Fitting a minibinder to a Bradyrhizobium esterase

The site on this lysophospholipase L1-like esterase from Bradyrhizobium poses a problem of mixed chemistry. Its loops and helices present arginines and aspartates alongside leucines, a proline and a tyrosine. A partner must cover nonpolar surface while compensating any polar group that it takes away from water.

The target sequence: MPDNADALRKYERNVSGLTGDVSTVMLGDSLVEAWPKELSASLGAGPVANLGVGRDRIQNTLWFIEHERERLRKIKPRSVIVLVGTNNIYLDKPCGVMESYQKLFEEIRALWPNGKIYSIQILPRGEQMKGAAENIGSVNSELSRRSRELGIRTIDASNIACGRTTPCANYKSDLLHLTPSGYEALTRIARDGIGSS

The starting design, a helical minibinder of 80 residues: RVEYLRHIVEETQKIINGMRKAGKDPEKIAELQAEADANTALFAEFAAKSAAGTATDAEFQKLKAIFMKTYEKYEKEFLI

All structures and outcomes here are computed predictions, untested by experiment. Each mutant is built on the running best and compared with it. Target residues are identified as such; all others belong to the binder.

Mutant 1. The predicted effect of E75Q, in helix 3, is a gain in affinity. Glutamine keeps the glutamate's hydrogen bond to target N4 but gives up a salt bridge and packing with target R55. These contacts do not explain the gain. The swap is carried forward.

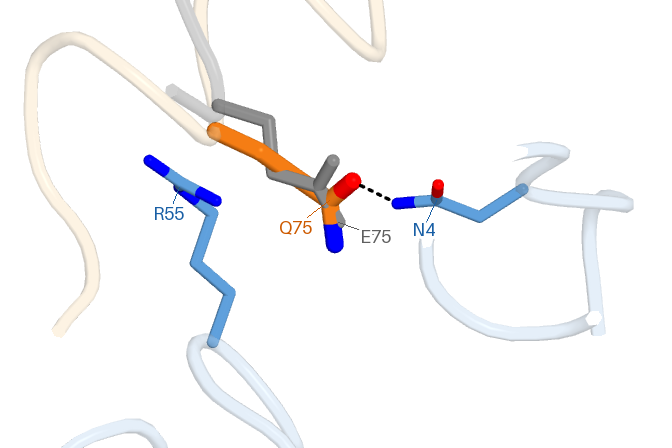
E75Q with target N4 and R55, showing the old side chain in gray, the new in orange and target residues in blue. Each close-up shows one of several predicted models, with close polar atoms joined by dashes; a bond that most other predictions lack is treated as absent in the text.

Mutant 2. Relative to the running best, H7E with E11D makes the predicted interaction far weaker. In helix 1, H7 rests against target P2 and E11 pairs with target R57; after the swaps, the binder cannot be placed reliably. Neither swap can be blamed alone, and the mutant is set aside.

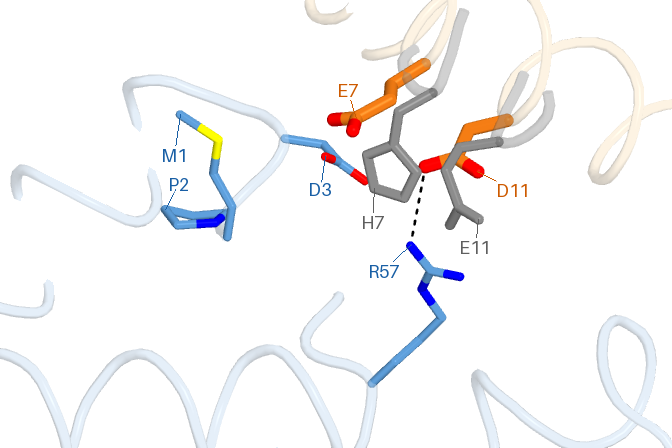
H7E and E11D with target M1, P2, D3 and R57.

Mutant 3. For T40N with K76N, the model expects binding to hold. Position 40, in helix 2, has no lasting target contact either way. In helix 3, N76 lies against target R55 as the lysine does and adds a hydrogen bond to it, without evident benefit. Neither swap is kept.

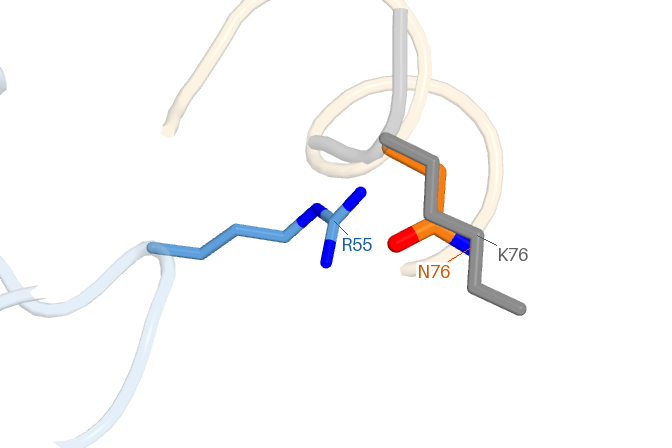
K76N with target R55.

Mutant 4. With K69E included, the binder is expected to track the running best closely. Neither side chain at this helix 3 position steadily engages the target, which may be why charge reversal is tolerated, although K14 loses its salt bridge to target D92. K69 stays.

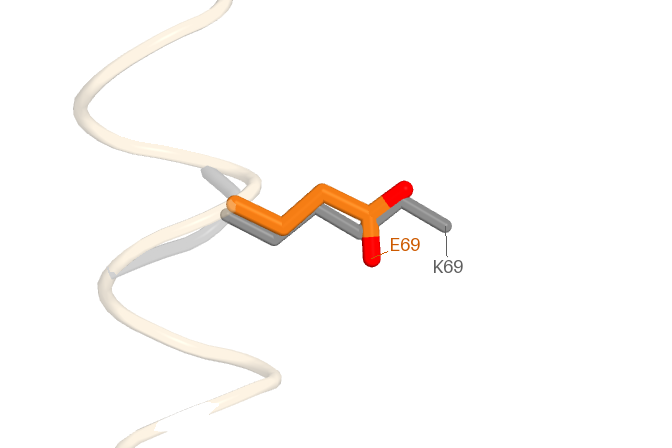
K69E, with no target residue near enough to draw.

Mutant 5. I8L, in helix 1, is predicted to impair binding. Isoleucine touches target P2, whereas leucine makes no steady contact, and M68 loses the same proline. Since the two side chains are isomers, the position of the branch probably matters to the fit. I8 stays.

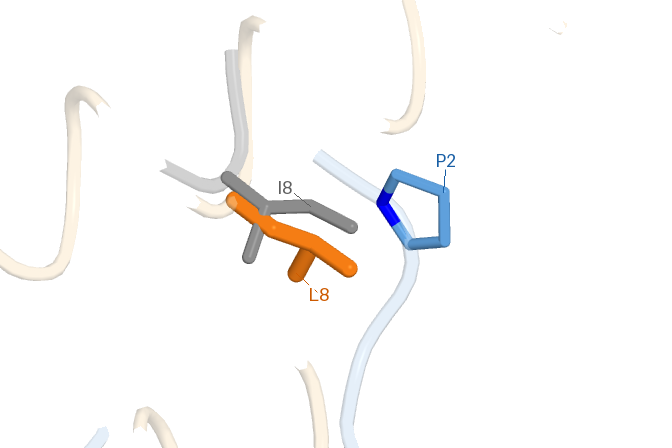
I8L with target P2.

Mutant 6. The computed verdict on L79R is a large loss in affinity. In the binder's C-terminal loop, L79 nestles against target R55, N87 and L91; with arginine, no dependable binding arrangement emerges. A plausible cause is the positive charge brought beside target R55. The swap is dropped.

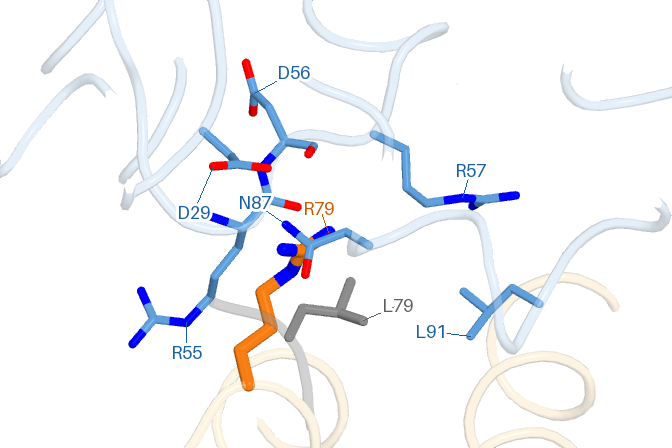
L79R, overlaid on the earlier design's pose, with target D29, R55, D56, R57, N87 and L91.

Mutant 7. Relative to the running best, H7E with Y74T makes the modelled interaction stronger. E7 keeps the histidine's contact with target P2, adds packing against target M1 and hydrogen-bonds to its backbone. Position 74, in helix 3, has no steady target contact before or after. Target L91 gains K14 as a neighbor and loses L79. This comparison cannot divide the credit, and both swaps are carried forward.

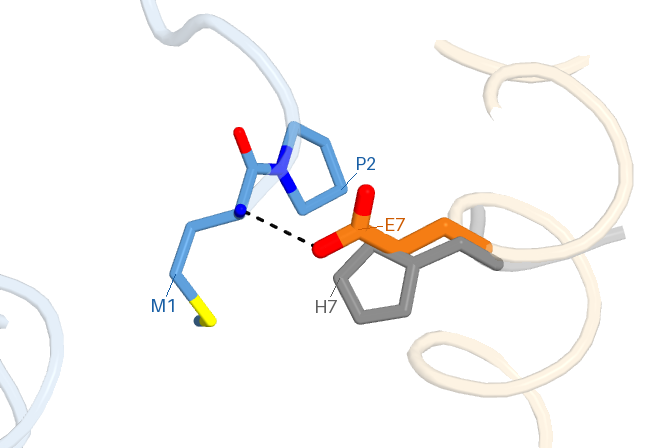
H7E with target M1 and P2.

Mutant 8. For E11D, the model expects binding to rise. The shorter acid keeps the salt bridge to target R57, though both it and M68 lose contact with target P2. Target R57 also gains a hydrogen bond from Y71 and no longer lies near the like charge of K14, suggesting a better setting for the arginine. The swap is kept. This design differs from mutant 2 only by Y74T, so position 74 matters here despite lacking a steady contact, perhaps through the binder's own packing.

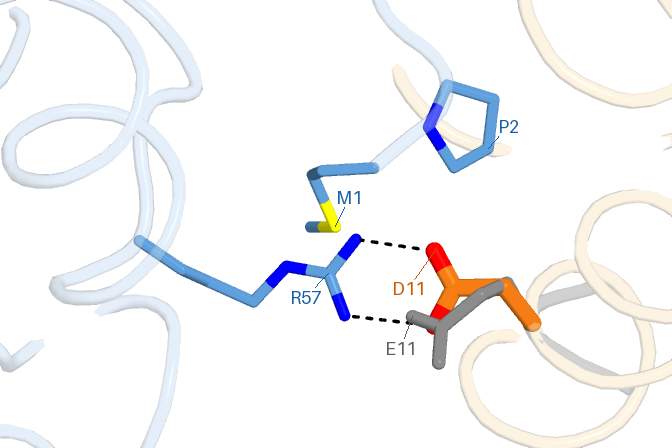
E11D with target M1, P2 and R57.

Mutant 9. With K21S and I80Q included, the binder is expected to underperform the running best. Position 21, in helix 1, only grazes target Y90 in either form. At the C terminus, Q80 adds backbone hydrogen bonds with target S30 but loses the isoleucine's packing against target L31 and T86. Nonpolar fit may be worth more here than extra hydrogen bonds, though the swaps are not separated. Both are dropped.

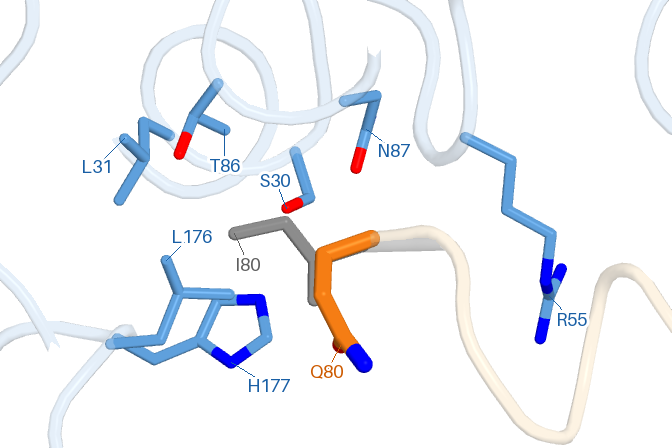
I80Q with target S30, L31, R55, T86, N87, L176 and H177.

Mutant 10. D11E with I15F, both in helix 1, is predicted to impair binding severely. F15 presses against target R57 and L91, which isoleucine only brushes, and E11 keeps the salt bridge while regaining target P2. However, target R57 loses its bond to Y71 and again lies near K14. Undoing mutant 8 probably contributes, and the bulky ring may too. Neither swap is kept.

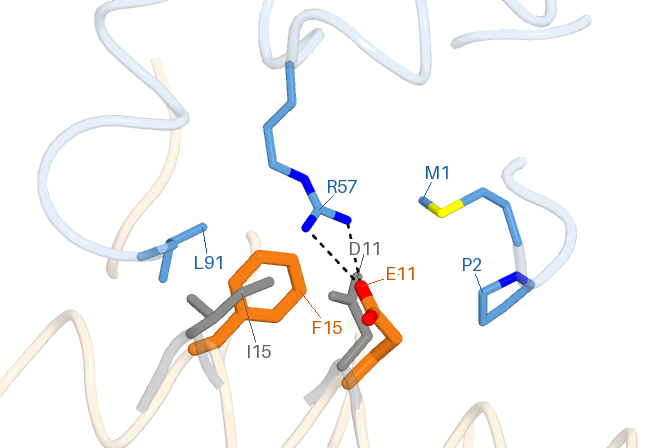
D11E and I15F with target M1, P2, R57 and L91.

Mutant 11. The prediction for E7Q is a loss in affinity. The amide still touches target P2 but loses the hydrogen bond to the backbone of target M1, suggesting that a carboxylate is the better acceptor here. K14 also loses target L91 and sits near target R57, which loses its bond to Y71. E7 stays.

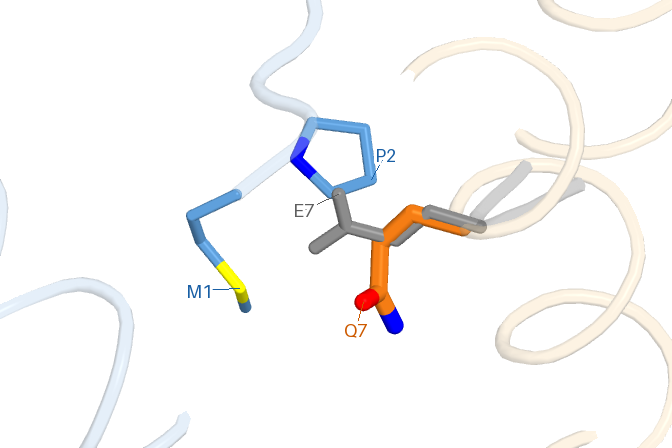
E7Q with target M1 and P2.

Mutant 12. Relative to the running best, K14L with F78Q makes the predicted interaction far weaker. K14, in helix 1, lies on target L91 and pairs with target D92, while F78, in helix 3, covers target Y90 and L91. With both charge and ring removed, the model finds no convincing complex. Either loss could be responsible, and both swaps are dropped.

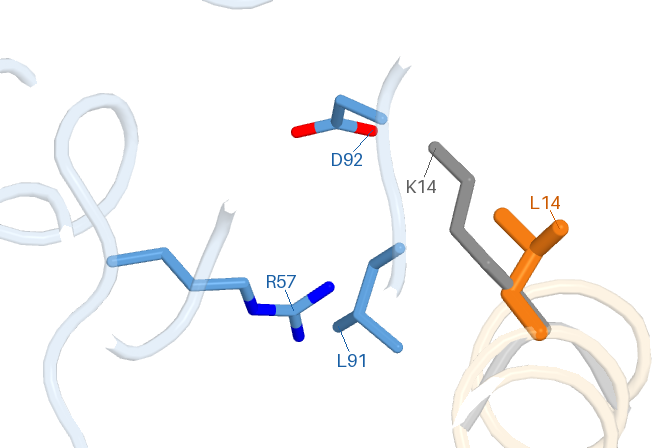
K14L, overlaid on the earlier design's pose, with target R57, L91 and D92.

Mutant 13. For I80N, the model expects binding to fall sharply. Isoleucine fits among target L31, T86, L176 and H177 while its backbone hydrogen-bonds to target R55 and N87. With asparagine, the binder's placement becomes uncertain. A small polar amide probably cannot replace this nonpolar anchor, consistent with mutant 9. I80 stays.

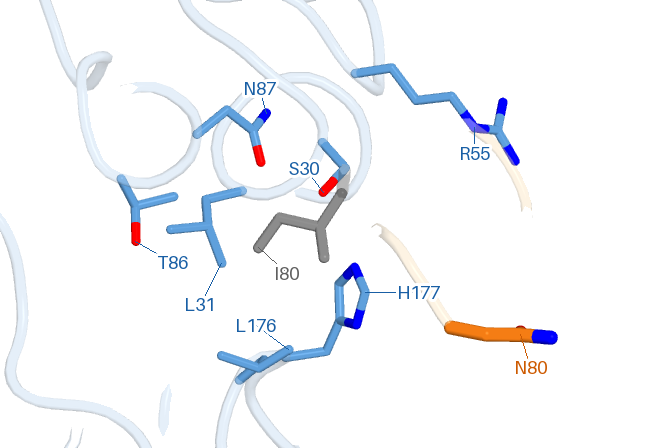
I80N, overlaid on the earlier design's pose, with target S30, L31, R55, T86, N87, L176 and H177.

Mutant 14. With K76D and L79F included, the binder is expected to fall far short of the running best. D76 trades packing against target R55 for a salt bridge, and F79 adds target R57 and L91 to the leucine's contacts. Yet Y4 loses target P2, Q75 loses target N4, and I80 loses target L31. The local gains may come at the expense of the wider fit. Neither swap is kept.

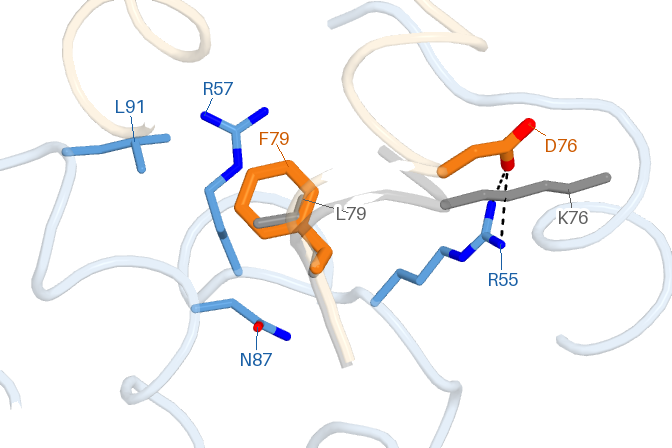
K76D and L79F with target R55, R57, N87 and L91.

Mutant 15. K24V with Q75M is predicted to improve binding. Position 24, in a loop, has no regular target contact in either form. M75 exchanges the glutamine's hydrogen bond to target N4 for packing against target R55. A flexible nonpolar chain may suit the arginine's flank, although K24V could also contribute. Both swaps are carried forward.

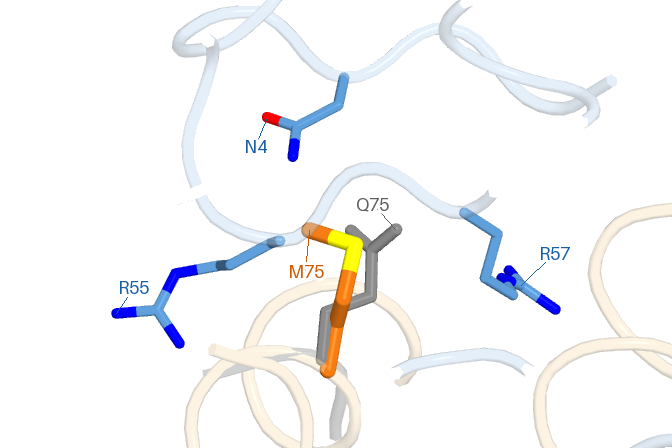
Q75M with target N4, R55 and R57.

Mutant 16. The model's reading of I15Y with A22G is a large loss in affinity. In helix 1, I15 skims target R57 and L91, and A22 meets target Y90; the mutant has no trustworthy docked position. Tyrosine may crowd the interface, while glycine removes a methyl group and may loosen the helix. Both swaps are dropped.

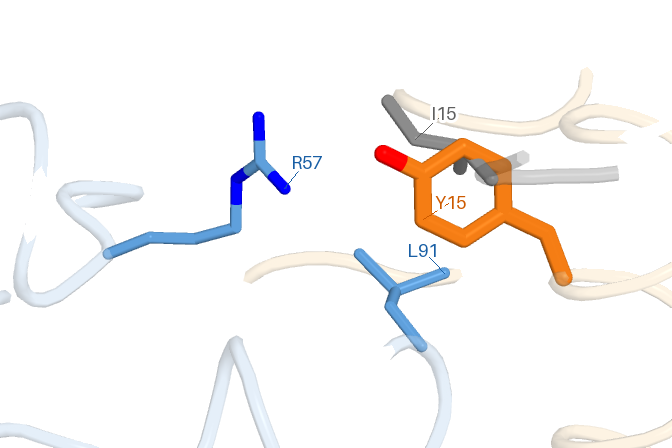
I15Y with target R57 and L91.

Mutant 17. Relative to the running best, K14Q with L79R makes the computed interaction far weaker. The swaps remove the charge that pairs with target D92 and the leucine lying against target R55 and N87, leaving no well-defined complex. L79R alone does similar damage in mutant 6, so the cost of K14Q is unknown. Neither is kept.

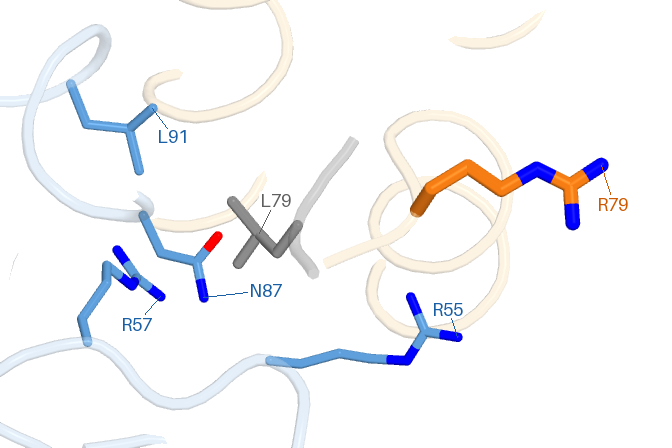
L79R, overlaid on the earlier design's pose, with target R55, R57, N87 and L91.

Mutant 18. A22E is predicted to impair binding greatly. Alanine sets its methyl group against target Y90, whereas with glutamate the model cannot settle on a binding mode. A longer, charged side chain probably fits poorly against that ring. A22 stays.

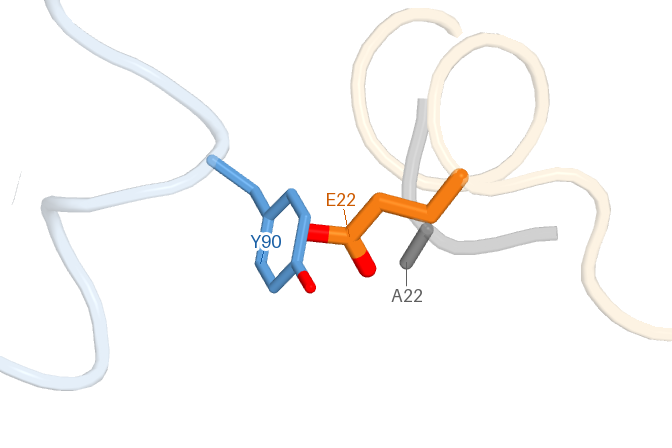
A22E, overlaid on the earlier design's pose, with target Y90.

The best design overall is mutant 15, which differs from the start by H7E, E11D, K24V, Y74T and E75M. Its interface is modelled with confidence, and it is predicted to bind far better than the starting design.

Its sequence: RVEYLREIVEDTQKIINGMRKAGVDPEKIAELQAEADANTALFAEFAAKSAAGTATDAEFQKLKAIFMKTYEKTMKEFLI

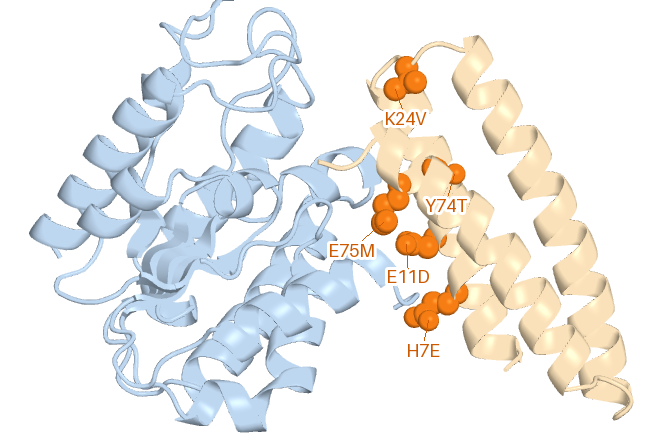
The final complex, with the target in pale blue, the binder in pale orange and side chains that differ from the start as orange spheres.

The predictions favor a binder with a nonpolar C-terminal anchor: I80 among target L31, T86, L176 and H177, L79 against target R55 and N87, and F78 over target Y90 and L91. Backbone hydrogen bonds to target S30, R55 and N87 secure this end. Nearby, position 75 does better uncharged, and threonine at 74 appears to help indirectly.

Along helix 1, they favor glutamate at 7 for the backbone of target M1, isoleucine at 8 for target P2, the shorter acid at 11 for target R57, and a small nonpolar residue at 22 for target Y90. K14 pairs with target D92, although its worth, like that of F78, is not tested alone. The swaps to avoid are polar amides at 80, arginine at 79 and glutamate at 22, and, on the weaker evidence of paired swaps, aromatic rings at 15 or 79.